The binder, an antibody Fv, covered a patch of strands and adjoining loops on a VCBS domain-containing protein from Chromobacterium. This surface mixed charged and polar side chains with small hydrophobic areas.

Target sequence: AKDGTAHDITVVVNGVNDAATFSGNDAGAVTEDLNVSAANTLDYSGKLNVADADQGQASFDTTRVDNKTNNLGSITIDADGNWHYSVDNAKVQYLGQGDTRTEVFTVYAKDGTAHDITVVVNGVND

Starting design: VH: QVQLQESGPGLVAPSQSLSITCTVSGFSLTRDFVNWVRQPPGKGLEWLGMILSQGLTAYNSALKSRLSISKDNSKSQVFLKMNSLHTDDTARYYCARGDKKGMDYWGQGTTLTVSS VL: DIVLTQSPASLSASVGETVTITCRASGNILNDLAWYQQKQGKSPQLLVYYASNLADGVPSRFSGSGSGTQYSLKINSLQPDDFGSYYCQHDFIPPWTFGGGTKLEIK

Predicted complex (target, then binder):
């Protein structure tokens, strides 16, 4: 579709190590001034799945999210991989029509294996 | 320990296509971004595009109809393809690792000459 | 696209002098600005990121400052090794453009 989120998700299993593997949604998009919450935020929710090849279950470290770019927004993730991006709509008012800003975060499985989540912020003219 | 190394054809005729490979070591393409930058002789730096850890790409607006960036995570390689070459595409081509701290590691660059 | 305008395009200075190079953005880039040094025949090297943070190994005589649309690189007490070209670059929105460069020459 227009936002491109579906085609960016793959599960890759390499070698014989016990590192976690990931699938599901690792991308999102928000648009300035569109679907603004009562708290004046732009929000996107997604779900990333994690598996441990040896045990068949794994979870996310809910206490660790790192910025990979100089992000204006933030992400939370629960143990099951439900993640939520939020940014203050006022912080993104510098974007013009056709401008996009790419915000990248790193989340971690409990075993320390990292995976990035990318949110695109689309601008509009006011 | 972090290294990037570009390899390309050196000399290409106009209207042909360029393919340059960036081979990386000391970091994983599943974790870090790679940028492509070129520099024509005697001129400044020009950002060409980048590929993010999960594969999303962005390109220089003036060149995007001719550019394609892709990667092979398992081979630790990033590829730059440029179609419909002009003599103005003569430049040194760099790949560089980047994140919020800027482009902290660069390859040596590889020179492309576009000439009949 | 955000355009970065560097000033001056070239600069002659003596060892020991202090110089300032400016970079102006066509729109607010919220400190997403880096500075690079390039010596002739070499790859660029990162000096400053996020407007004011020095990259690892960069001497403290370099400093970056600015906000919004106006940014500067200051080099205190120039050393012989500082001569070369300097570029600003933003990573606020793609394309992540460079400024036109400043060539710093010994007088």

All structures and binding outcomes were computed, not measured. Heavy- and light-chain residues carry the prefixes H: and L:, target residues carry none, and numbering is sequential along each chain. Each design was built on and compared with the incumbent, the best design up to that point.

## Design 1: CDR-L1 and CDR-L3

Carrying L:D32->E/L:I93->F, the binder formed a far weaker predicted interaction than the starting design. L:D32 had hydrogen-bonded to N70 and formed a salt bridge with R101, while L:I93 had packed against D99 and R101. The larger side chains may have crowded this region, but the variant could not be placed reliably and neither substitution could be singled out.

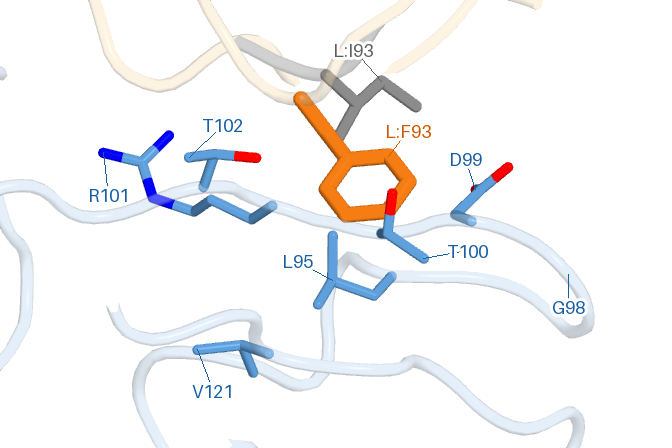
L:I93->F is overlaid on the earlier pose near D99, T100 and R101, with the old side chain gray, the new one orange and target residues blue. These views use one predicted model apiece and draw its polar contacts as dashes; the discussion ignores those that don't recur across predictions.

## Design 2: CDR-H1 and CDR-H2

In the models, H:D32->E/H:S53->T appeared to boost binding. H:E32 kept the salt bridge with K68, H:T53 kept the hydrogen bond to D116, and H:K100 gained a hydrogen bond to the N67 backbone. Glutamate's longer reach or threonine's added methyl may have refined the fit. The pair was carried forward.

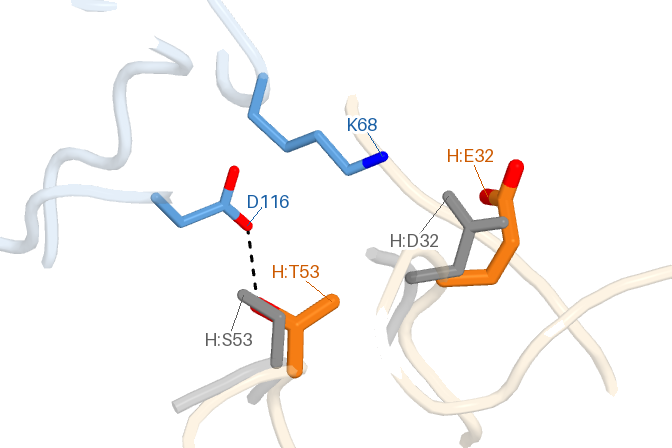
H:D32->E/H:S53->T is shown with K68 and D116.

## Design 3: CDR-H2

According to the prediction, the H:Q54->N variant bound about as well as the incumbent. Glutamine had only grazed D26, H115 and D116, whereas the shorter amide hydrogen-bonded to T118. Lost packing between L:N28 and Y94 may have offset that gain. H:Q54 was retained.

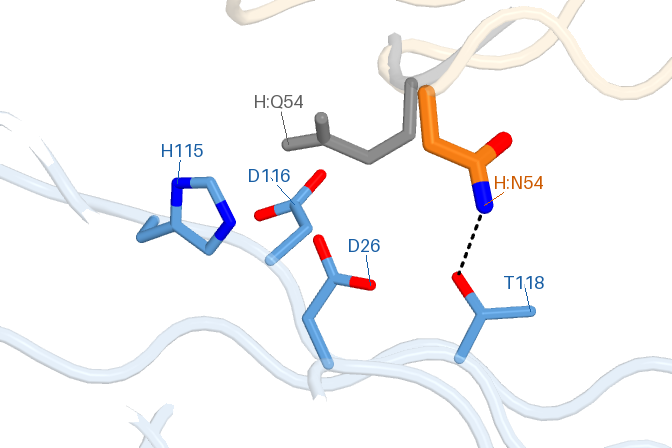
H:Q54->N is shown with D26, H115, D116 and T118.

## Design 4: CDR-L3

Given L:F92->Y, the variant was expected to fall far short of the incumbent in binding. Phenylalanine had rested against L95 and R101, its backbone hydrogen-bonding to R101. The added hydroxyl may have lacked room or a polar partner, although no dependable pose emerged to confirm this.

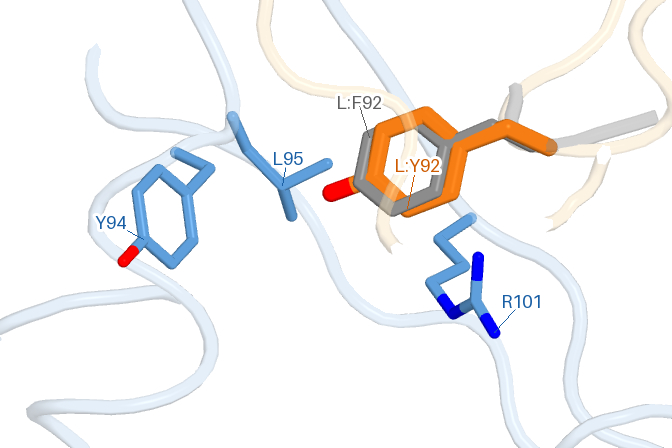
L:F92->Y is overlaid on the earlier pose beside Y94, L95 and R101.

## Design 5: CDR-H1

With H:R31->Y, the modelled interaction roughly matched the incumbent's. Tyrosine kept the backbone hydrogen bond to K68 and the packing on A114, but gave up arginine's hydrogen bond to T106 and salt bridge with D116. The H:E32 salt bridge with K68 also disappeared.

Removing a positive charge near K68 may have compensated, along with new packing of H:T53 on D116, H:Q54 on H115 and L:I93 on T100. The substitution was not adopted.

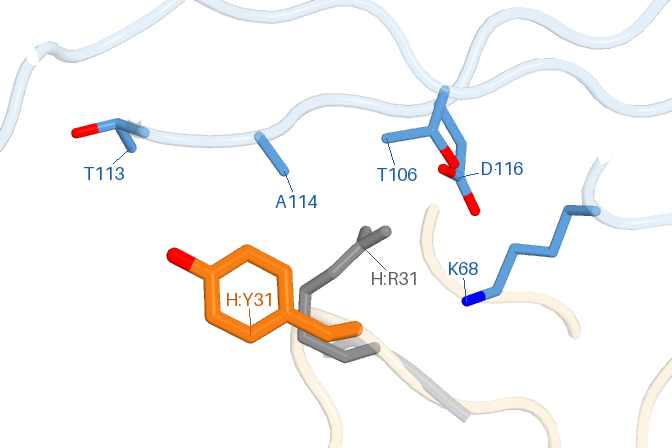
H:R31->Y is shown with K68, T106, A114 and D116.

## Design 6: CDR-H1

H:F33->H appeared to compromise predicted binding severely. Phenylalanine had spanned K68, T69 and V104, while histidine reached only V104. The smaller, more polar ring was probably a poorer cover for their nonpolar atoms.

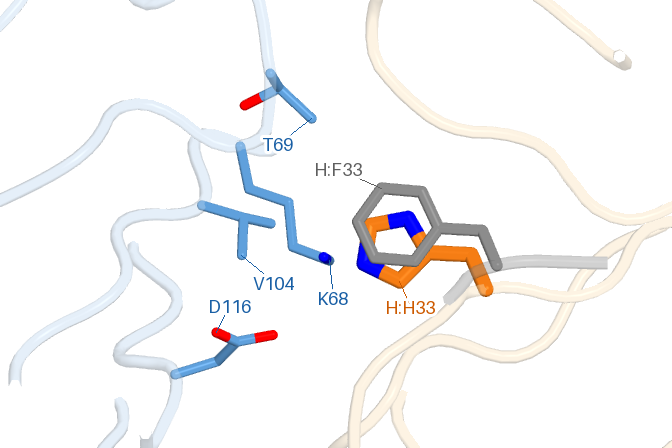
H:F33->H is shown with K68, T69 and V104.

## Design 7: CDR-H1 and CDR-H3

The H:F33->Y/H:K100->S variant was predicted to bind far worse than the incumbent. H:Y33 packed on K68 and T69 but lost V104. H:S100 preserved the backbone-to-backbone hydrogen bond with K68 and contact with T69 and N70, but lost lysine's packing on K68 and hydrogen bond to the N67 backbone. Either change could have loosened the hold on this loop.

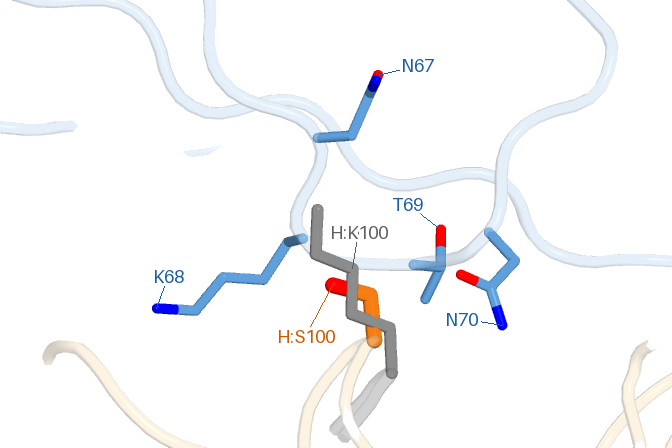
H:K100->S is shown with N67, K68, T69 and N70.

## Design 8: CDR-H1

Given H:R31->K, the variant was expected to bind less well than the incumbent. Lysine retained only the backbone hydrogen bond to K68, losing T106, A114 and D116. Positive charge alone was therefore apparently insufficient. Since tyrosine had been tolerated, a broad, flat side chain reaching A114 may have mattered more.

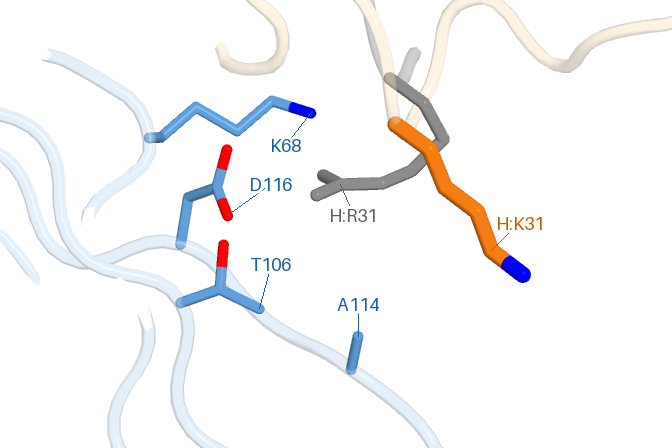
H:R31->K is shown with K68, T106, A114 and D116.

## Design 9: CDR-H2

Carrying H:L52->N, the binder formed a much weaker computed interaction than the incumbent, and its position on the target was uncertain. Leucine had made only marginal contact with T102 and V104, which did not explain so large an effect. A polar amide may have disturbed the local hydrophobic environment or the loop's shape.

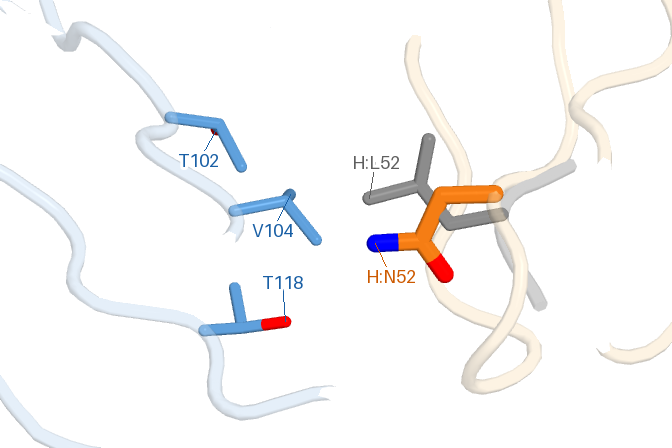
H:L52->N is overlaid on the earlier pose near T102, V104 and T118.

## Design 10: CDR-H1 and CDR-L1

H:R31->K/L:D32->T appeared to reduce modelled binding. H:K31 again kept only its backbone bond to K68. The neutral L:T32 packed on N70, giving up aspartate's hydrogen bond to it and salt bridge with R101, while L:D91 gained a hydrogen bond to N70. Because H:R31->K had been unfavorable alone, the cost of L:D32->T remained unclear.

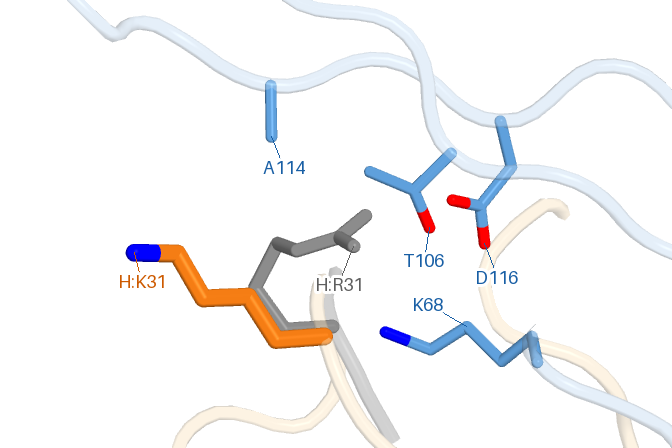
H:R31->K is shown with K68, T106, A114 and D116.

## Design 11: CDR-L3

According to the prediction, the L:W96->H variant bound better than the incumbent. Neither side chain contacted the target consistently, but nearby L:I93 gained packing on T100. The smaller ring may have let the loop settle differently, although that contact had also appeared in design 5 without a net benefit. L:H96 was carried forward.

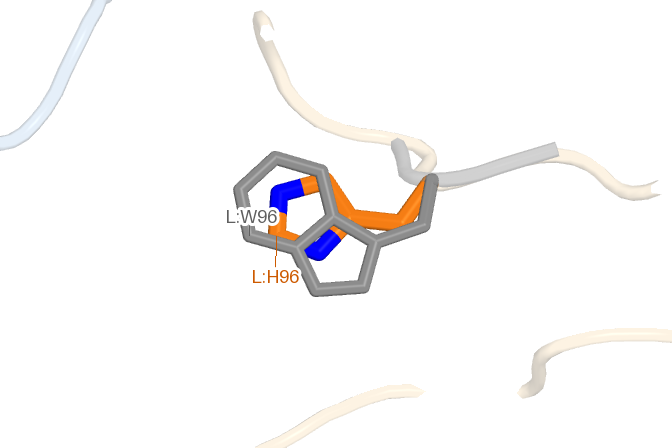
L:W96->H is shown, with no target residue close enough to be drawn.

## Design 12: CDR-L3

Given L:P94->Y, the variant was expected to surpass the incumbent in binding. Proline had only brushed T100. L:Y94 formed a backbone-to-backbone hydrogen bond with T100, packed on R101 and T102, and hydrogen-bonded to T102. Replacing proline supplied both a backbone NH and a large ring, which plausibly suited this exposed strand.

H:L52 and H:L56 also gained packing on T102, and H:D99 formed a salt bridge with K68. L:L30 lost contact with L72, as did L:I93 with R101. This design became the incumbent.

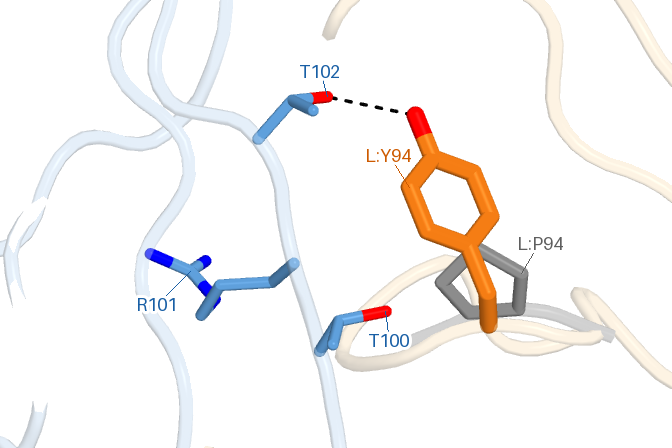
L:P94->Y is shown with T100, R101 and T102.

## Design 13: CDR-H3 and CDR-L1

With H:K100->N/L:L30->W, the predicted interaction was weaker than the incumbent's. H:N100 kept the hydrogen bonds to the N67 and K68 backbones but no longer packed on N70, and the H:D99 salt bridge with K68 was lost. L:W30 touched the target's Y94 as leucine had, but L:N28 and L:F92 no longer did, suggesting displacement by the bulky ring. The two effects could not be separated.

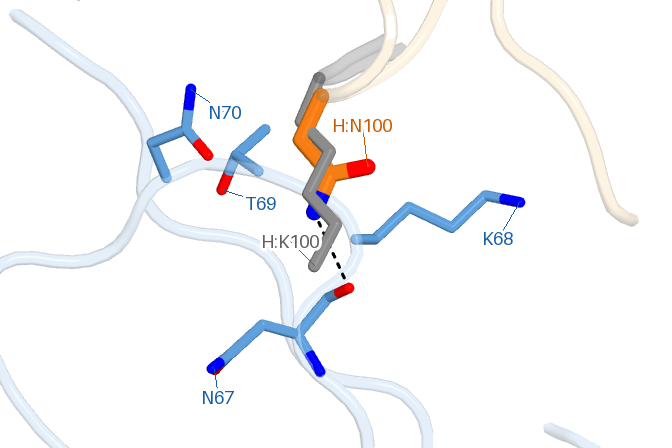
H:K100->N is shown with N67, K68, T69 and N70.

## Design 14: CDR-H1

On the newer incumbent, H:R31->Y again appeared roughly neutral for modelled binding. Tyrosine held the K68 backbone bond and A114 packing while losing T106 and D116, and neither H:E32 nor H:D99 still bridged to K68. Relief of charge repulsion may have helped, but the contacts did not fully explain the tolerance. H:R31 was retained.

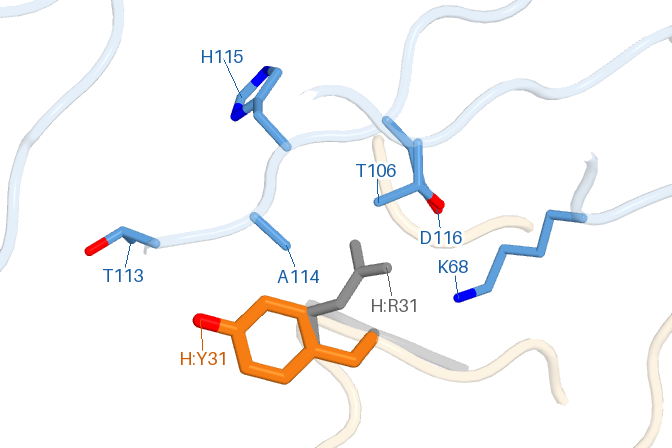
H:R31->Y is shown with K68, T106, A114 and D116.

## Design 15: CDR-H1

The H:F33->Y variant was predicted to bind worse than the incumbent. The ring still packed on K68, T69 and V104, but H:E32 lost its salt bridge with K68, H:T53 its packing on D116 and H:L56 its packing on T102. Accommodating the hydroxyl may have shifted these neighbors. Together with histidine's result, this suggested a preference for a nonpolar ring.

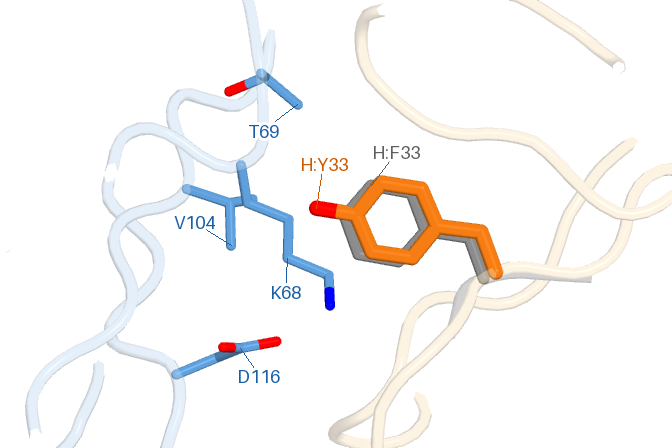
H:F33->Y is shown with K68, T69, V104 and D116.

## Final design and target preferences

Design 12 was the best overall, combining H:D32->E/H:S53->T/L:W96->H/L:P94->Y. It had a confidently modelled interface and was predicted to bind far better than the starting design.

Final design: VH: QVQLQESGPGLVAPSQSLSITCTVSGFSLTREFVNWVRQPPGKGLEWLGMILTQGLTAYNSALKSRLSISKDNSKSQVFLKMNSLHTDDTARYYCARGDKKGMDYWGQGTTLTVSS VL: DIVLTQSPASLSASVGETVTITCRASGNILNDLAWYQQKQGKSPQLLVYYASNLADGVPSRFSGSGSGTQYSLKINSLQPDDFGSYYCQHDFIYPHTFGGGTKLEIK

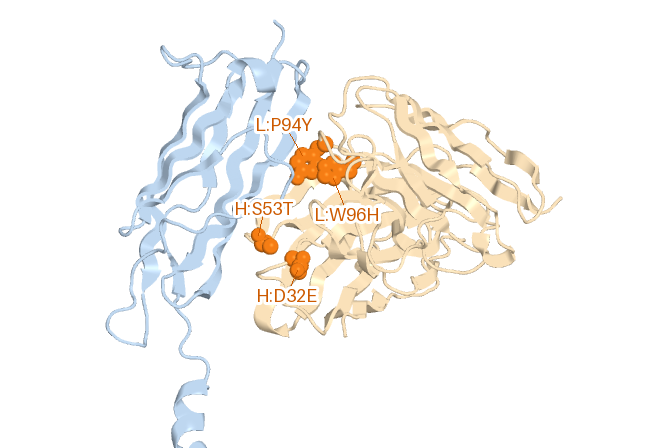
The final complex is shown with the target pale blue, the binder pale orange and the side chains that differ from the start as orange spheres.

Along the N67–N70 loop and neighboring strands, the predictions favored phenylalanine at H:33, glutamate at H:32 together with threonine at H:53, and arginine or tyrosine at H:31. Either amide served at H:54. Around T100–T102, they favored tyrosine at L:94, supported by histidine at L:96 and leucine at H:52, with phenylalanine at L:92 against the target's Y94, L95 and R101. The long lysine at H:100 and the aspartate at L:32 also anchored the modelled interface, although they were changed only in combinations.

The predictions disfavored polar rings at H:33, tyrosine at L:92, asparagine at H:52, lysine at H:31, and enlarging L:32 and L:93 together. Overall, they favored nonpolar packing and hydrogen bonds to the target's backbone, while some salt bridges appeared dispensable.